A histidine on one of the target's helices offered both a ring to pack against and nitrogens for hydrogen bonding, and four side chains of the starting binder gathered around it. The target was a putative two-component response regulator from Kineosphaera limosa, possibly a single domain of it, and the binder was a 70-residue helical minibinder.

Target sequence: MRARMSPSNIMGAASGDLRVVVADDQAAFREVACGVVGEATGLRLVGCVDRVSAVPAVVAAERADALLLDVRMPGEDSLAMAAQLRRARPHLRILLVSADSVEDIPDDVFDLGIGFLAKDELEPDTLLAALHLGQGCPRATGSG

Starting binder: SEEEIERFYEREIEAARELFRSNPDLSGKEVYSILFPLLVEMARRLGPEVYERLGDPVFDLYVEFIERKR

In silico complex, binder last:
Amino acid sequence: MRARMSPSNIMGAASGDLRVVVADDQAAFREVACGVVGEATGLRLVGCVDRVSAVPAVVAAERADALLLDVRMPGEDSLAMAAQLRRARPHLRILLVSADSVEDIPDDVFDLGIGFLAKDELEPDTLLAALHLGQGCPRATGSG
Amino acid sequence: SEEEIERFYEREIEAARELFRSNPDLSGKEVYSILFPLLVEMARRLGPEVYERLGDPVFDLYVEFIERKR
Repeated sequence: MRARMSPSNIMGAASGDLRVVVADDQAAFREVACGVVGEATGLRLVGCVDRVSAVPAVVAAERADALLLDVRMPGEDSLAMAAQLRRARPHLRILLVSADSVEDIPDDVFDLGIGFLAKDELEPDTLLAALHLGQGCPRATGSG
Repeated sequence: SEEEIERFYEREIEAARELFRSNPDLSGKEVYSILFPLLVEMARRLGPEVYERLGDPVFDLYVEFIERKR
């Protein structure tokens, strides 16, 4: 008997592109991210926000599969938002983007299954790799 | 061939697994910093379908690390 497709394989093959939301207060970065998302196989930009507080609503409204979240949004706590979303949306891929190096990101963020990417390294291949690691822990996200 | 490249990365993934097992004090940042460049290299050298299939084992190592830290 031929092997049947798993649920994840069926969704990947049949559902089309992953829906990406970008959260960054810098229009120049949002423009760069649009270009890179457009070049990456299997991704589609569906929304942008310039405030952390708007992220949950837009992620819900756009049915986002992935979030690129700037670490430095003035007056706001992107790391706390990432942790909240990790818990609230177990299927959301979460990627922190930063103009700073990974050395400036607290170690405990990486315990949450969140990806990281320096903005100057943002290219299709690096974006796909970081989003792969940003999927979260299946048992933790599945158990709630 | 792509199959030979696949087996090479399967061996690289197993080497990373042994490295993490042998070094229980690695931080999440250190584990990420080892796994991320591996995935990038795979994305550059493999076609999209093969990359999607092989990226899951690399992600599994990150998950194993997260679960170990609990």

All structures were predicted, and every change in binding reflects a model's assessment of the interface rather than a measurement.

## Variant 1: G28P+F36W

In binder helix 2, G28 grazed target F110 and D111, while F36 lay against target L117, T126, A129 and A130. The pair was computed to be strongly unfavorable. P28 reached target F110 and W36 kept the same partners, but binder F59 lost target P138. Proline may have strained the helix, or tryptophan crowded the site.

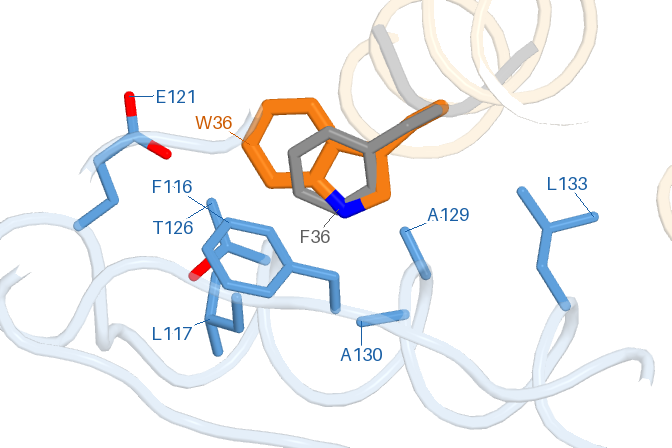
F36W beside target L117, T126, A129 and A130, with the old side chain gray, the new one orange and target residues blue. Each close-up shows one of several predicted models, with close polar atoms joined by dashes; the text goes by what most predictions agree on, which may be fewer bonds.

## Variant 2: R44Y+P48I

Binder R44 formed a salt bridge with target E123 and touched D125; P48, in helix 3, had no steady partner. These replacements were computed to be unfavorable. Y44 only brushed target D125, I48 met target R2, and binder V63 lost target C137. Removing a positive charge near acidic residues possibly contributed.

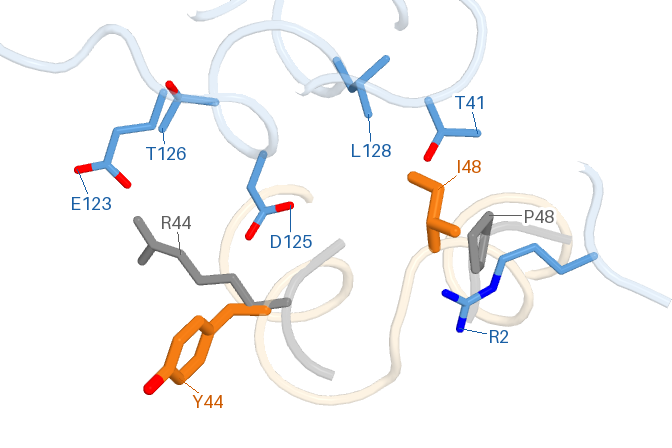
R44Y+P48I with target R2, E123 and D125.

## Variant 3: F36H+Y51F

Binder F36 occupied the patch around target A129, and Y51 both touched and hydrogen-bonded to target H132. The computed effect was neutral. H36 gave up target L117 but bonded to the T126 backbone. Target H132 still touched F51 but lost its hydrogen bonds to binder positions 51 and 56, so gains and losses may have cancelled.

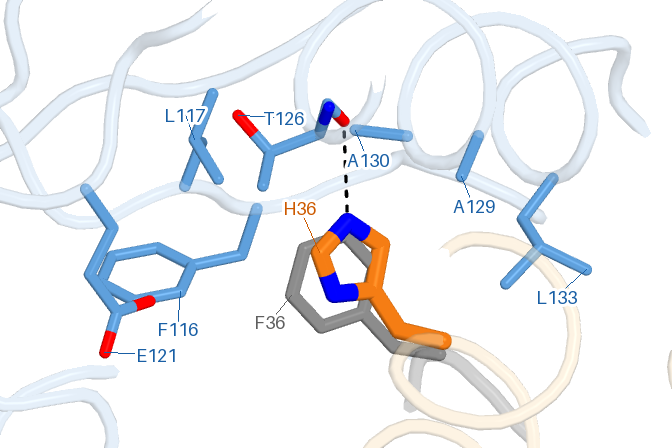
F36H among target L117, T126, A129 and A130.

## Variant 4: Y32M+A43Y

Binder Y32 rested on target F110, G115, F116 and L133 and hydrogen-bonded to the F116 backbone; A43 touched target D125. This variant was computed to be markedly unfavorable. M32 kept the packing without the bond, and Y43 added target L128. Losing the anchor to the target's strand was a plausible cause, as was extra bulk at 43.

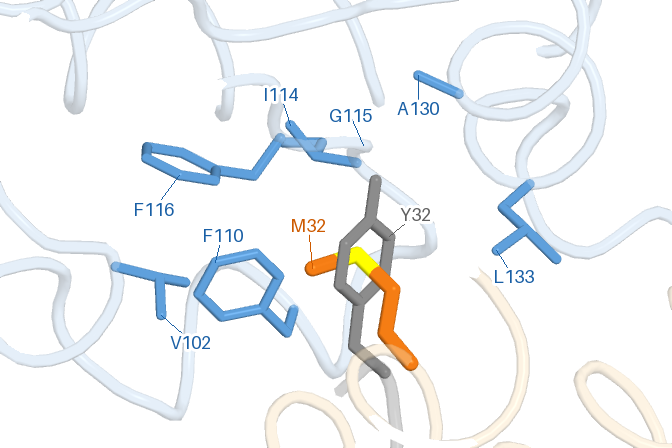
Y32M with target F110, G115, F116 and L133.

## Variant 5: V40I+F65M

Binder V40 touched target T126, whereas F65 had no lasting target contact. The computation came out unfavorable. I40 still met only T126, M65 found no partner, and binder F36 gained target L133. These contacts did not explain the decline.

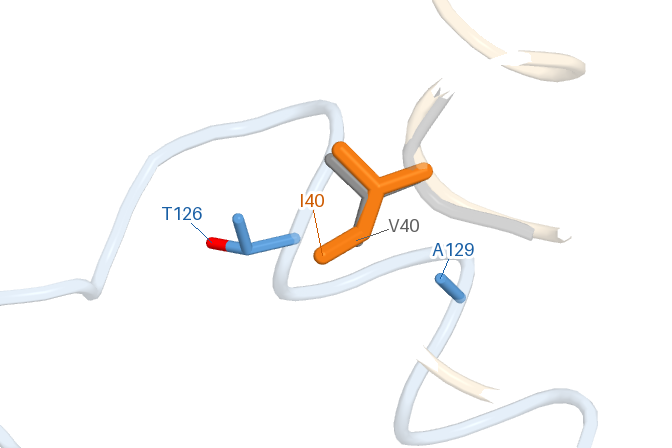
V40I near target T126 and A129.

## Variant 6: L35Y+D56R

Binder L35 skimmed target L133, and D56 hydrogen-bonded to target H132. Together the replacements were computed to be highly unfavorable. Y35 held no steady contact and R56 scarcely reached H132, while binder F59 and Y62 lost target P138 and G113, respectively. Since variant 3 tolerated losing the D56 bond, added bulk or reversed charge seemed likelier causes.

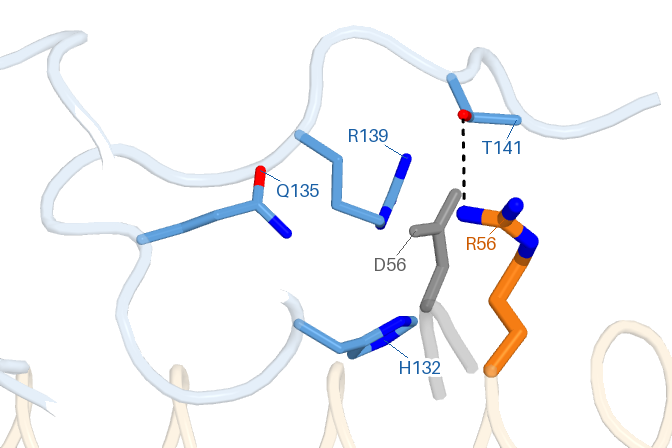
D56R with target H132, Q135 and R139.

## Variant 7: E52Q+F59Y

In binder helix 3, E52 brushed target H132, and F59 sat against target H132, L133, Q135 and P138. Predicted binding was essentially unchanged. Q52 had no steady partner, and Y59 exchanged target L133 for a hydrogen bond to the G136 backbone, apparently an even trade.

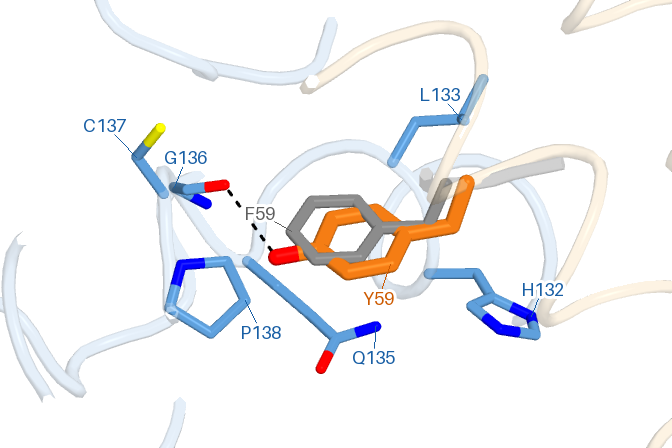
F59Y with target H132, L133, G136 and P138.

## Variant 8: G28T+F36H

Binder G28 made only glancing contact with target F110 and D111, and F36 covered target L117, T126, A129 and A130. The pair was computed to be favorable and became the running best. T28 packed against both of its neighbors on the target and hydrogen-bonded to D111, while H36 again bonded to the target T126 backbone. Binder Y51 lost its bond to target H132, and V63 lost target C137. Threonine plausibly filled space that glycine had left empty, though neither replacement was tested alone.

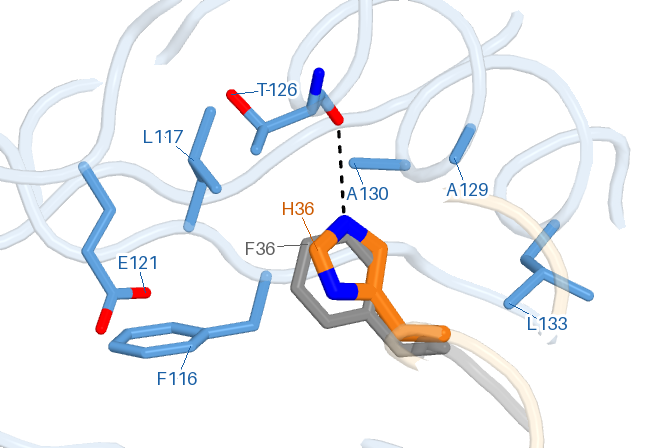
F36H with target T126, A129 and A130.

## Variant 9: V40A+E52Q

On the new running best, binder V40 touched target T126 and E52 had no steady partner. This combination was computed to be favorable and was carried forward. A40 kept T126, and Q52 stayed free. Binder Y51 regained its bond to target H132, although the binder G55 backbone lost its own and R44 lost its salt bridge to target E123. A smaller residue at 40 may have let the helix settle, consistent with variant 5, but its effect was not isolated.

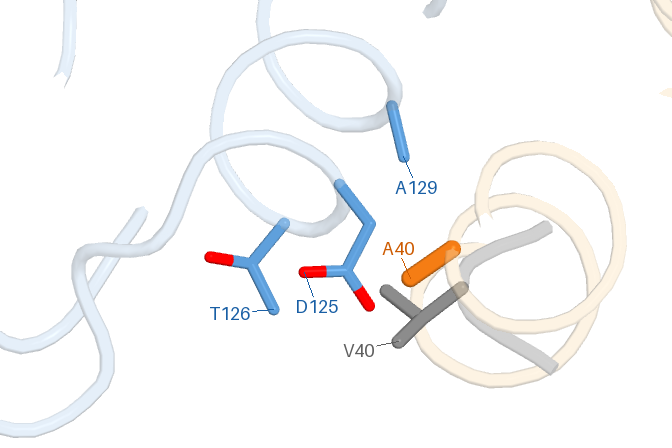
V40A beside target D125, T126 and A129.

## Variant 10: S27D+V63A

Binder S27, in a loop, grazed target D107, and V63 lay on target C137 and P138. The result was computed to be neutral. D27 had no steady contact and A63 only skimmed the target loop; binder K29 and I66 lost packing on target D107 and D111, respectively. These contacts seemed dispensable.

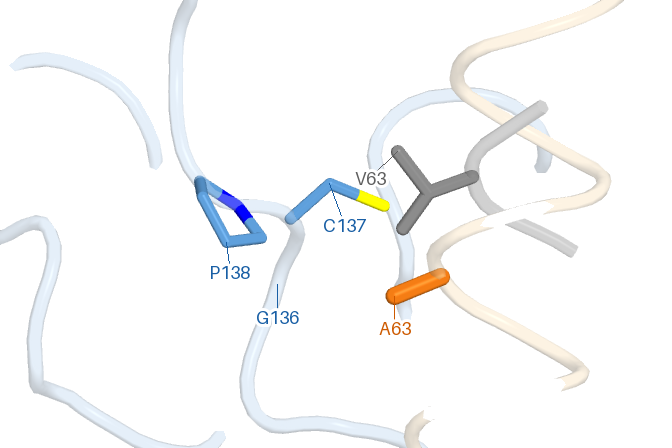
V63A with target G136, C137 and P138.

## Variant 11: Y32W+V63P

Binder Y32 bonded to the target F116 backbone amid F110, G115 and L133, while V63 touched target C137 and P138. The replacements were computed to be unfavorable. W32 kept the bond and added target L95 and A130, whereas P63 retained only P138. Binder L39 and D56 lost target H132, and F59 lost target L133. Proline may have distorted helix 3, or the larger ring displaced nearby contacts.

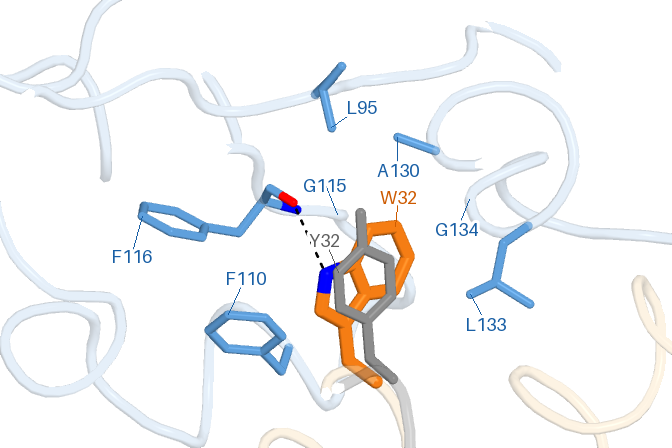
Y32W among target L95, F110, F116 and L133.

## Variant 12: R44M+E67V

Binder R44 now formed a salt bridge with target D125, and E67 brushed target C137. Little changed in the computed outcome. M44 kept the packing without the charge, and V67 grazed target C137 and P138. This salt bridge appeared to matter little, cautioning against a simple charge explanation for variant 2.

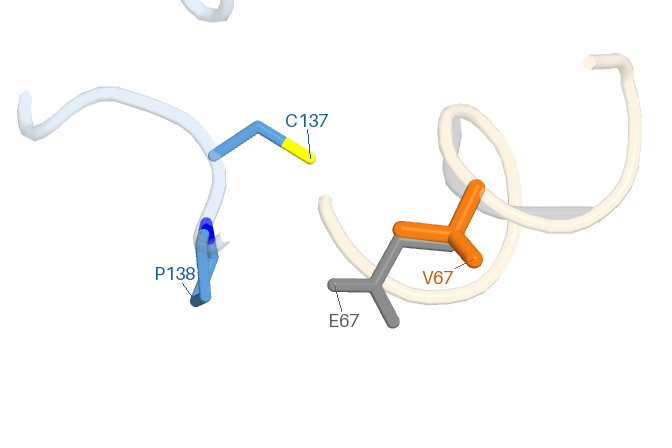
E67V near target C137 and P138, with the old binder laid onto the new pose.

## Variant 13: E12R+Y51F

E12, in binder helix 1, had no steady target contact; Y51 touched and bonded to target H132. This pair too was computed to be neutral. R12 remained free, and F51 only skimmed target L128 and H132. The binder G55 backbone regained its bond to H132, perhaps compensating for the missing hydroxyl.

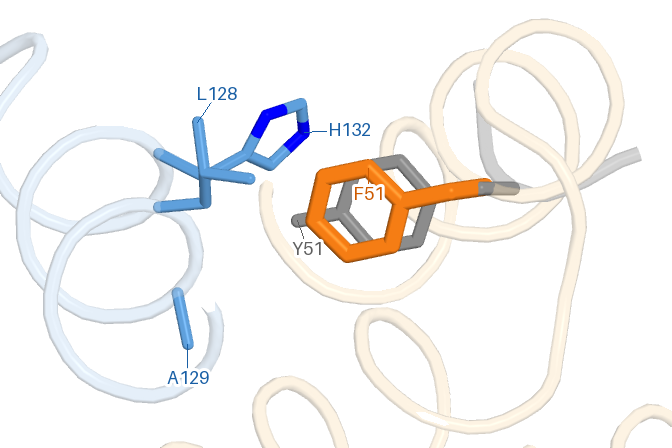
Y51F with target L128, A129 and H132.

## Variant 14: T28H+Y32F

Binder T28 hydrogen-bonded to target D111 and touched F110, and Y32 bonded to the target F116 backbone. An unfavorable change was computed. H28 preserved threonine's contacts, but F32 lost the backbone bond and target G115. Binder K29 and I66 also lost some packing. As in variant 4, a missing hydrogen bond at 32 was a likely contributor.

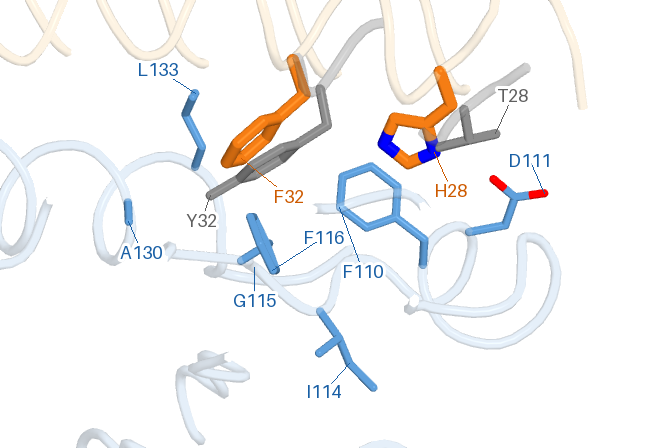
T28H+Y32F with target F110, D111, G115 and F116.

## Variant 15: H36K+Y62D

Binder H36 bonded to the target T126 backbone. Y62 bonded to the backbones of target F110 and I114 and touched G113 and L133. The variant was computed to be severely unfavorable, and the binder shifted position. K36 bonded to the target F116 backbone and paired with E121, while D62 kept only target L133. Aspartate was probably too short to replace tyrosine's bonds and ill-suited to a nonpolar neighbor, though lysine could also have driven the shift.

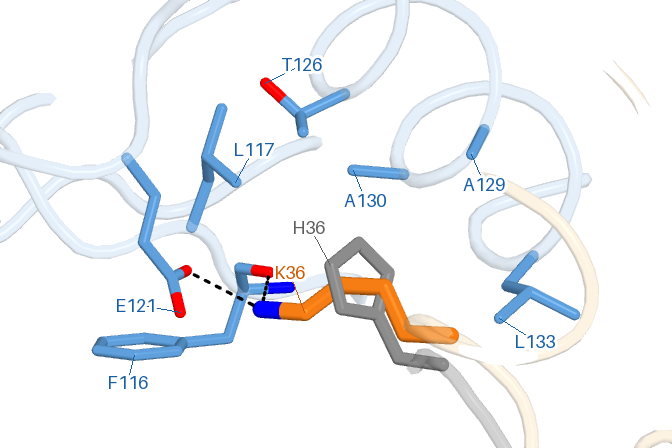
H36K with target F116, L117, E121 and T126.

## Variant 16: I66F+E67Q

Late in binder helix 3, I66 touched target D111 and E67 grazed target C137. The computed effect was unfavorable. F66 added target G113, and Q67 brushed target R139. The contacts offered no clear explanation.

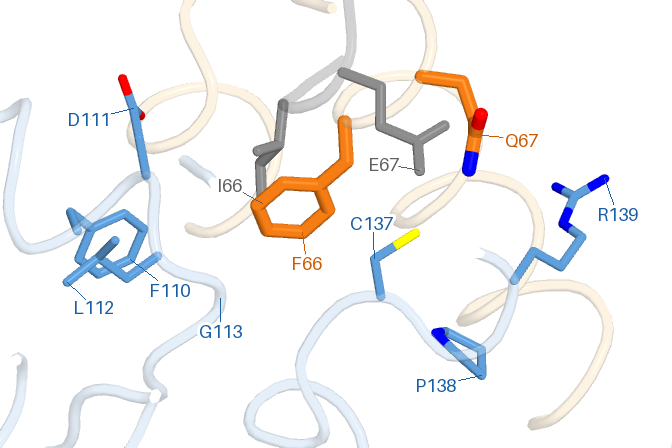
I66F+E67Q with target D111, G113, C137 and R139.

## What the predictions favored

The overall best was variant 9, carrying G28T+F36H+V40A+E52Q. It was computed to be favorable relative to the start, and its interface was predicted with confidence.

Final binder: SEEEIERFYEREIEAARELFRSNPDLSTKEVYSILHPLLAEMARRLGPEVYQRLGDPVFDLYVEFIERKR

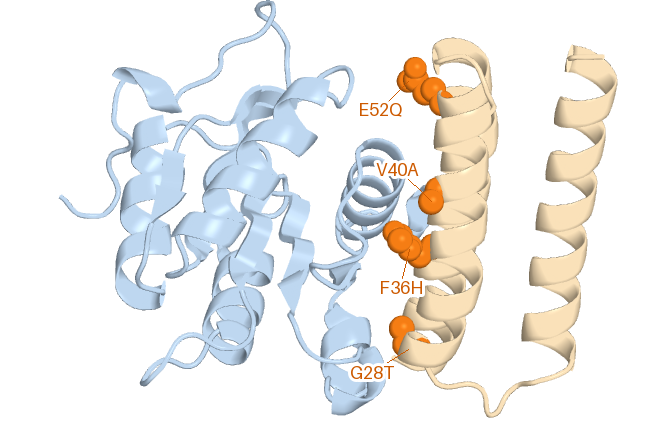
The final complex, with the target pale blue, the binder pale orange and side chains differing from the start as orange spheres.

The predictions favored tyrosines at binder positions 32 and 62, whose rings packed near target L133 and whose hydroxyls could reach exposed backbone. They also favored threonine at 28 against target F110 and D111, histidine at 36 and alanine at 40 beside target T126. Binder K29, never replaced, paired with target D107 and bonded to nearby backbone. Around target H132, the best design kept nonpolar L39, aromatic rings at binder 51 and 59, and aspartate at 56.

Binder positions 44, 51, 59, 63 and 67 each tolerated some change. Because replacements came in pairs, the cautions remained inferences: the predictions went against prolines introduced into helices, loss of either anchoring tyrosine, arginine at 56, and larger side chains at 35, 40, 43 or 66, even when they added contacts.